The target is an esterase family protein from Paenibacillaceae. Its binding site is built from helices and loops that mix leucines and aromatic rings with acidic side chains.

Target sequence: MSVQPFPFFSGALYQRKLCNVYLPPSYDASPDRRYPVIYLLHGLYGHEASWLMKGNAEATLDAMIASGQLRESIVVMPSDGGYGQGTFYINWYNGGGRFEDYLLYDLIPAIDREFRTVADRSGRAVSGLSMGGYGAFMLALRNPELFGAAASISGALMSTALMTEDLLRTEISRMIGPLQGPYVREHDLHVLASRRVREAQRPALHFNCGTSDYLYPLNTAYKVLLDQLGYAHEYFEFEGEHNWDYFGTHLKEALRFIEQYFAQA

The binder is a nanobody, which starts as: QLQLVESGGGLVQAGGSMRLSCAASGTIHFLAGGWHRQAPGKQRELVAKIFLEIINYDDSVKGRFTISRDNTKNTVYLQMNSLKVEDTAVYYCAAVDVLTPVKRYWGQGTQVTVSS

Predicted starting complex, target first:
Amino acid sequence: MSVQPFPFFSGALYQRKLCNVYLPPSYDASPDRRYPVIYLLHGLYGHEASWLMKGNAEATLDAMIASGQLRESIVVMPSDGGYGQGTFYINWYNGGGRFEDYLLYDLIPAIDREFRTVADRSGRAVSGLSMGGYGAFMLALRNPELFGAAASISGALMSTALMTEDLLRTEISRMIGPLQGPYVREHDLHVLASRRVREAQRPALHFNCGTSDYLYPLNTAYKVLLDQLGYAHEYFEFEGEHNWDYFGTHLKEALRFIEQYFAQA
Amino acid sequence: QLQLVESGGGLVQAGGSMRLSCAASGTIHFLAGGWHRQAPGKQRELVAKIFLEIINYDDSVKGRFTISRDNTKNTVYLQMNSLKVEDTAVYYCAAVDVLTPVKRYWGQGTQVTVSS
């Protein structure tokens, strides 16, 4: 009842794509009401059903809306566009896919046309796990006019400088190009935060991570960076590893942060 | 101080199995890890690597070797099955430290010898 598939055409990928859309309880009965939108991104080897099948997202949304912890919202769960290892939600430097453009210029406009959304940054947030945590921060920090808030769960919150090592280089150069080129910097979450901290429009940021997660040092390093920059943020850590038990359990902290943003906007 | 320690090498008969371990100490975490090997008179070559959850193998070992990671022990493993004489080499563990991202660390190496 609350979740329906939504097919749309992606000009950026030149393909038909599918996402899953959660509609809030009042949607059908309230034809004059518009709702904020949360984009919820999956990790590596995932797809548009991952949050529903593995993360218990529908039950979490139902419970939080029923208890008043989250205002009624539309939640969009897209694929990363590639249906493979992972696209990192980037327009790939080598031309292998315009996955950021697929989300920004195909998905978002299709959702705003089909559903009754608050179609601006005051009503648009993005969240995700692991690769999708990177994607949430990357999309919001690169596009502050579109997203007012981003929330990362166990995110791969890395500097693209890590991606320049020989051990990593072959896989990553397709996505971000030459080591010393501007494309690497345009996708580096450390660089992006540094640029946004002094700008009038900057996304509100939340991130959390399990203390036994192999990505935990990346999350603590990013917290140190944001503290040094003076970029306001919310950071939590909990016991847990890099798995869907953690991601599903701690989705609620990401959603509660997004609610705080919606309440202020 | 030494940051990566390999163990598990030794002598094994062709067709046998062996498991190598590489434990990181200090602040190193396996964001990326890998195994390389160097046969006598040859250059060091990649065997297997892991980045986040993405795993890649050299074609010569696909289906026979498996890389894995145990985050609670901060350790990377190489399970080697169906070993061949041509797998004889010194095996090196490599890692990229999340706190020093441009620096790769190498272990001291462990000898694997496959007898016919």
């Amino acid at each position: 009842m609350s979740v329906q598939p939504f097919p749309f055409f992606s000009g950026a990928l030149y393909q038909r794509k599918l996402c899953n859309v959660y509609l809030p309880p009042s949607y059908d009965a309230s034809p004059d009401r518009r709702y904020p939108v949360i984009y919820l991104l999956h990790g590596l080897y995932g797809h548009e059903a991952s949050w529903l099948m593995k993360g218990n997202a529908e039950a979490t949304l139902d419970a939080m809306i029923a208890s008043g912890q989250l205002r009624e919202s539309i939640v969009v769960m897209p694929s990363d566009g590639g249906y493979g290892q992972g696209t990192f939600y980037i327009n790939w430097y080598n031309g292998g896919g315009r996955f950021e453009d697929y989300l920004l210029y195909d998905l978002i406009p299709a959702i705003d046309r089909e559903f009754r959304t608050v179609a601006d940054r005051s009503g648009r947030a993005v969240s995700g796990l692991s690769m999708g945590g990177y994607g949430a921060f990357m999309l919001a920090l690169r596009n502050p006019e579109l997203f007012g808030a981003a929330a990362s769960i166990s995110g791969a919150l890395m500097s693209t400088a890590l991606m320049t090592e020989d051990l990593l280089r072959t896989e990553i150069s397709r996505m971000i190009g030459p080591l010393q080129g501007p494309y690497v910097r345009e996708h580096d979450l450390h660089v992006l935060a540094s640029r946004r901290v002094r700008e009038a429009q900057r996304p509100a940021l939340h991130f959390n991570c399990g203390t036994s997660d192999y990505l935990y040092p990346l999350n603590t390093a990013y917290k140190v960076l944001l503290d040094q920059l003076g970029y306001a943020h919310e950071y939590f850590e909990f016991e847990g590893e890099h798995n869907w038990d953690y991601f599903g359990t701690h989705l609620k902290e990401a959603l509660r942060f997004i609610e705080q943003y919606f309440a202020q906007a | 101080q030494l940051q990566l320690v390999e163990s598990g090498g030794g002598l094994v008969q062709a067709g046998g199995s062996m498991r190598l371990s590489c434990a990181a100490s200090g602040t190193i975490h396996f964001l990326a890890g890998g195994w390389h090997r160097q046969a006598p008179g040859k250059q060091r070559e990649l065997v297997a690597k892991i980045f986040l959850e993405i795993i890649n193998y050299d074609d010569s070992v696909k289906g026979r070797f498996t890389i894995s990671r145990d985050n609670t022990k901060n350790t990377v493993y190489l399970q080697m099955n169906s070993l061949k004489v041509e797998d004889t080499a010194v095996y090196y563990c490599a890692a990229v430290d999340v706190l020093t991202p441009v620096k790769r660390y190498w272990g001291q190496g462990t000898q694997v010898t496959v007898s016919s």

Residues are numbered sequentially along each chain, with no antibody numbering scheme. The nanobody's three binding loops initially divide the site: CDR1 meets target L168, P217 and L218, CDR2 reaches from L44 and F88 to E171, and CDR3 lies along L162 and E165 to L167. All structures and effects described here are computational predictions, and none has been confirmed by experiment.

The first candidate combines L52V in CDR2 with A94V in CDR3, and predicted binding is weaker than for the starting design. Binder L52 originally rests against target F88 and A156, while A94 has no steady partner. Valine may be too short to reach that hydrophobic patch, but the candidate cannot be placed reliably on the target, and either replacement could be responsible.

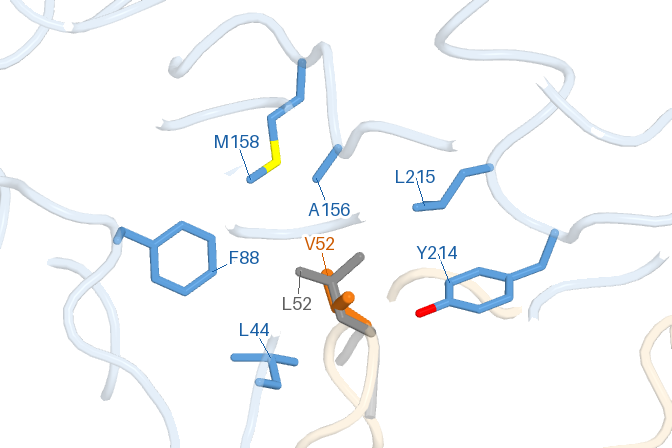
L52V is overlaid on the earlier pose near target F88 and A156, with the old side chain gray, the new one orange and target residues blue. In every panel, a dashed line is a polar contact in that particular model; the text counts only contacts that most of the models share.

Pairing G33A in CDR1 with L52N is predicted to impair binding. Binder G33 only grazes target L167. At position 52, asparagine would bring a polar amide to the greasy surface of target F88 and A156, plausibly a poor trade for leucine, although no dependable pose shows it.

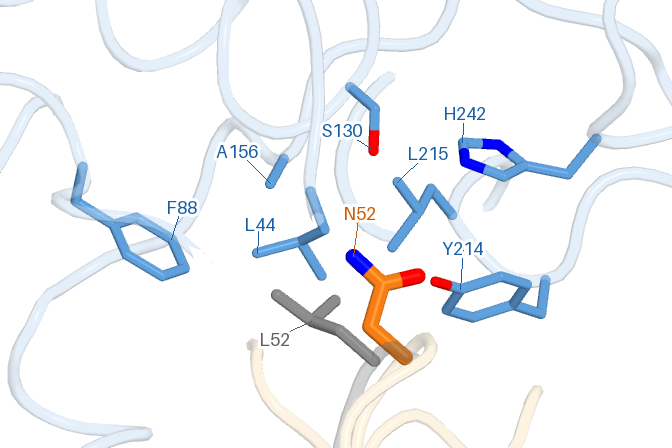
L52N is overlaid on the earlier pose among target L44, F88, A156 and Y214.

With F30T in CDR1 and V96A and D97I in CDR3, predicted affinity is lower. Of the original residues, V96 is the most engaged, lying against target E165 and L167; F30 brushes target Y214, and D97 makes no lasting contact. Trimming V96 could leave a gap, but the new arrangement is uncertain and the replacements cannot be separated.

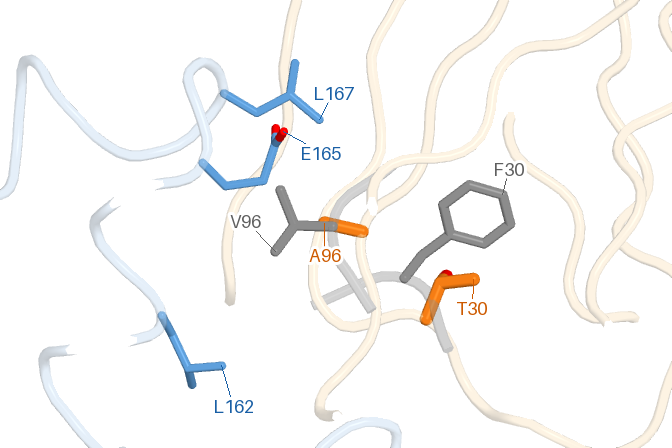
V96A and F30T are shown with target L162, E165 and L167.

The next candidate, L31F in CDR1 with L52I, is expected to reduce affinity. Binder L31 normally contacts target L218. Both replacements stay hydrophobic, so shape may be the problem: phenylalanine is bulkier, and isoleucine branches closer to the backbone. Their new contacts cannot be established.

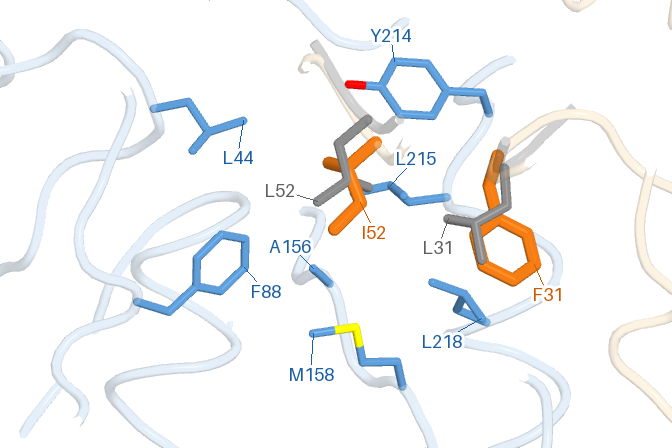
L52I and L31F appear with target F88, A156, Y214 and L218.

L99S alone, in CDR3, leaves predicted binding about the same. Neither leucine nor serine holds a steady contact with the target here, which fits the lack of effect. The starting nanobody remains the best design so far.

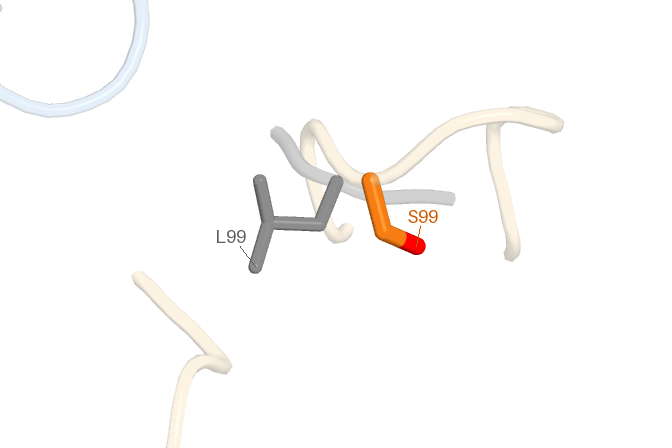
L99S is shown with no target residue close enough to draw.

V96F and P101Y, both in CDR3, are predicted to weaken binding. The compact valine sits against target E165 and L167, and the proline against L162. Large aromatic rings might crowd this surface, and losing proline might loosen the loop, but the pose is too uncertain to tell.

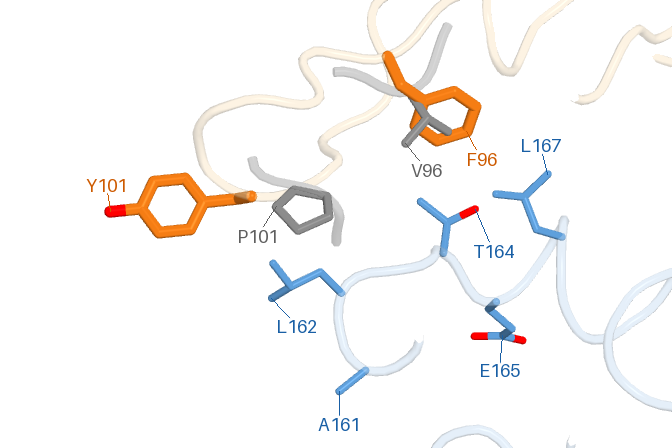
V96F and P101Y are drawn beside target L162, E165 and L167.

Predicted affinity is lower for A32M in CDR1 together with E53F in CDR2. Binder A32 nestles against target L168, while E53 skims L44, Y45, Y214 and H242. The replacements add bulk and remove a charge. There may be too little room for them, though no reliable complex emerges to check.

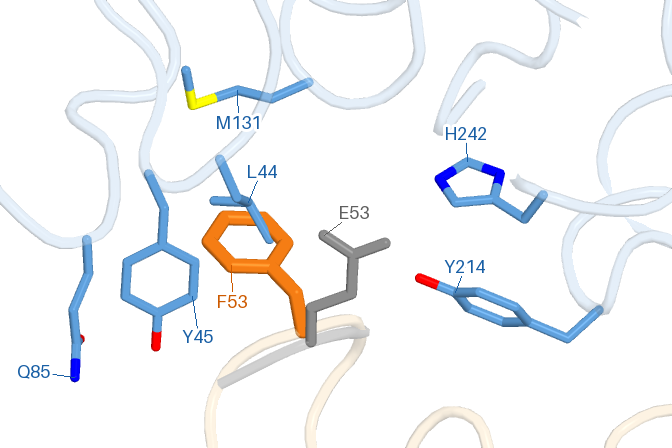
E53F is overlaid on the earlier pose near target L44, Y45, Y214 and H242.

A candidate with F51L and E53D in CDR2 is predicted to impair binding. The ring of binder F51 lies against target M158, L168 and I172, a hydrophobic cluster that leucine would probably cover less fully. Aspartate keeps the charge at position 53 but shortens its reach. Without a trustworthy pose, neither can be singled out, and the starting design stands.

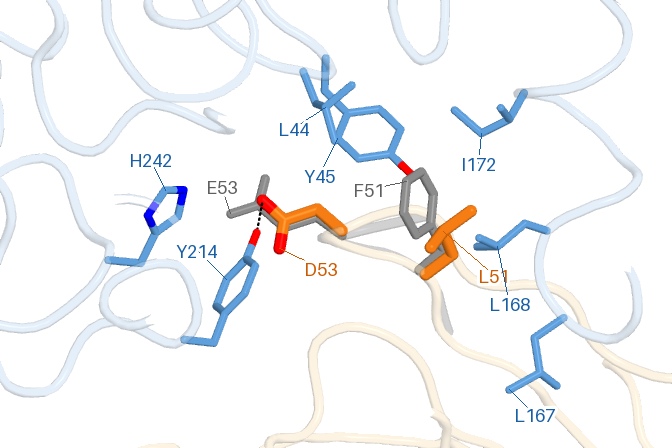
E53D and F51L are shown with target Y45, L168, I172 and Y214.

Combining L31F with I54M in CDR2 is predicted to strengthen binding. Binder F31 keeps the contact with target L218 and adds L162 and Y214. Position 54 moves from target L44 to Q85 and F88, perhaps because methionine is longer and more flexible. Elsewhere, binder E53 gains a backbone hydrogen bond with target Y214, and binder K49 loses its packing against L167. L31F is evidently tolerated in this company, though its own contribution is unclear. Both replacements enter the best design so far.

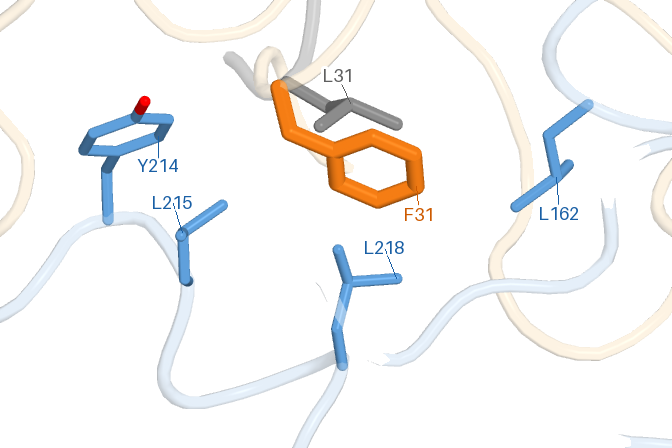
L31F is drawn among target L162, Y214, L215 and L218.

With R104T in CDR3 added alone, predicted binding is much stronger. In the preceding design, binder R104 forms salt bridges with target E165 and D166. Threonine trades these for hydrogen bonding to E165, including through backbone. Exposed salt bridges often return little for immobilizing a long side chain, so a short polar residue may suit this acidic edge better. Binder F31 also shifts from target L162 and Y214 toward M158, M163 and L168, while binder F51 leaves M158. T104 is carried forward.

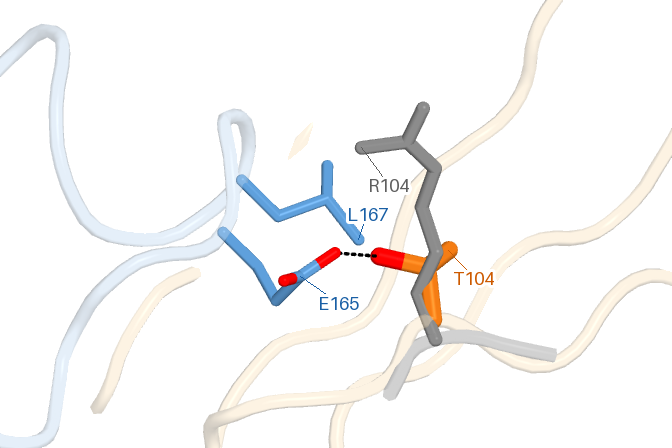
R104T is shown near target E165 and L167, with the old binder overlaid on the new pose.

G33A together with N56S in CDR2 is expected to enhance affinity. Alanine, like glycine, only brushes target L167. Serine keeps asparagine's hydrogen bond to target E171 but gives up the packing against it. These local contacts hardly explain the gain, which may come from CDR2 settling differently: binder F51 now meets target E171, binder E53 leans on Y214, and binder I55 gains a backbone hydrogen bond with Y45. Both replacements are kept.

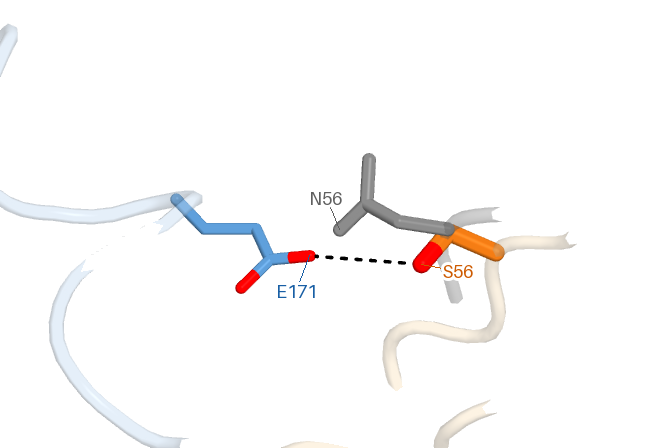
N56S appears beside target E171.

The next candidate restores leucine with F31L and adds V98A and L99S in CDR3, and predicted affinity is higher. Binder L31 retains target L168 but gives up M158, M163 and L218. A98 still reaches target P217 and L218, as valine does. L99 has by now come to rest on P217, which serine only grazes, and binder P101 loses target L162 and M163. Shrinking contacts do not account for the result, although smaller side chains might ease crowding. This becomes the best design so far.

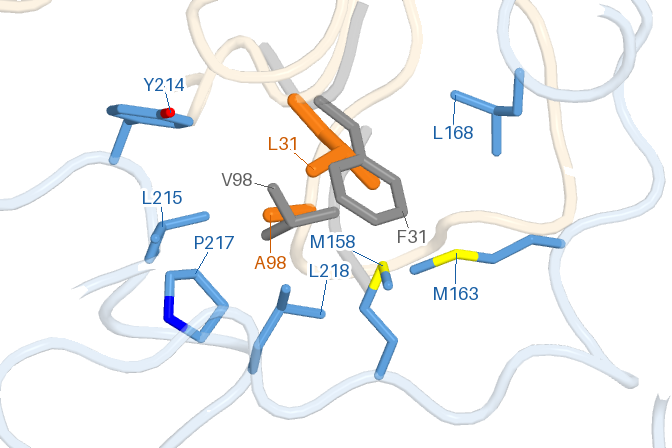
F31L and V98A are shown with target M158, M163, L168, P217 and L218.

G34S in CDR1 and V102H in CDR3 leave predicted affinity essentially unchanged. Serine turns a glancing contact with target L167 into a firmer one. Histidine gives up valine's snug contact with target L162 and only skims L162, T164 and E165. The effects may cancel, or both may be small. Neither replacement is kept.

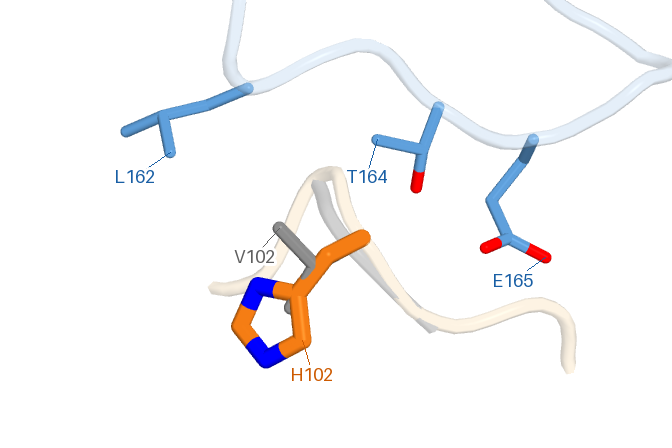
V102H is drawn near target L162, T164 and E165.

A33I, E53M and A95L, one in each binding loop, are predicted to weaken binding greatly. Binder E53 lies against target L44 and Y214 and hydrogen bonds to the tyrosine, whereas methionine keeps only the packing on Y214. The larger I33 still only brushes target L167, L95 loses alanine's faint contact with it, and binder V102 loses L162. The missing hydrogen bond is a plausible cause, but so is loop distortion from the added bulk. All three replacements are dropped.

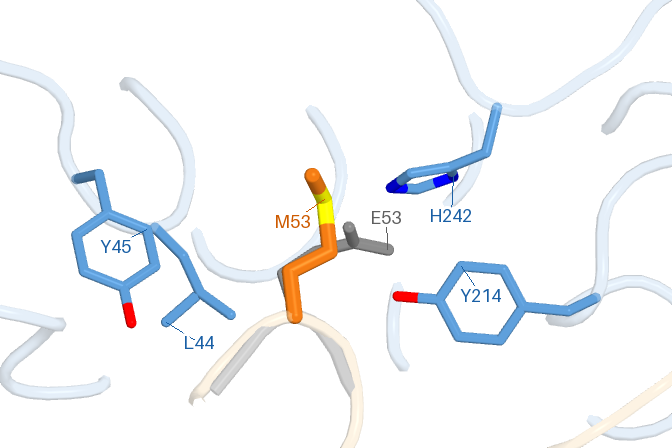
E53M appears among target L44, Y45, Y214 and H242.

The best design overall carries G33A, I54M, N56S, V98A, L99S and R104T. Its predicted binding is much stronger than that of the starting nanobody, and its interface is modelled with confidence.

Final sequence: QLQLVESGGGLVQAGGSMRLSCAASGTIHFLAAGWHRQAPGKQRELVAKIFLEMISYDDSVKGRFTISRDNTKNTVYLQMNSLKVEDTAVYYCAAVDASTPVKTYWGQGTQVTVSS

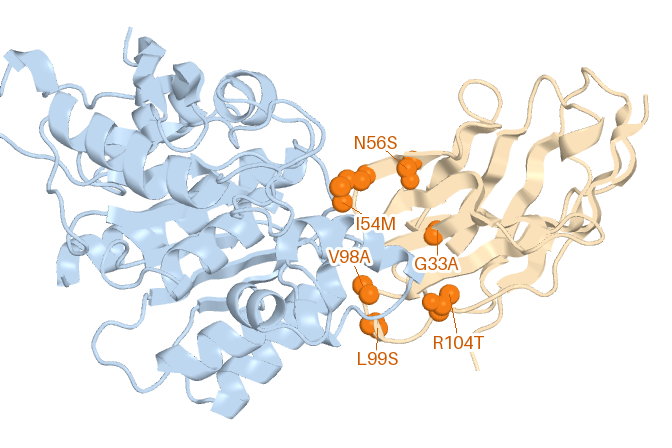
The whole final complex shows the target in pale blue, the binder in pale orange and side chains that differ from the start as orange spheres.

Against this target, the predictions favor a largely hydrophobic CDR2: binder F51 against target L168 and I172, L52 against F88 and A156, and a flexible M54 reaching L44, Q85 and F88. Polar binder residues complete that surface, with K49 forming a salt bridge to target E171 and E53 hydrogen bonding to Y214. In CDR1, binder H29 meets target Y214 and P217, while L31 and A32 cover L168 and L167.

In CDR3, the predictions favor compact side chains: binder V96 on target L167 and L168, A98 on P217 and L218, and V102 on L162. The clearest single lesson is at binder position 104, where a short hydrogen-bonding threonine facing target E165 is strongly preferred to arginine.

The predictions argue against replacing binder L52, E53 or V96, since every candidate that does so has weaker predicted binding. Each of those candidates also carries other replacements, so the case against any one of these changes is suggestive only.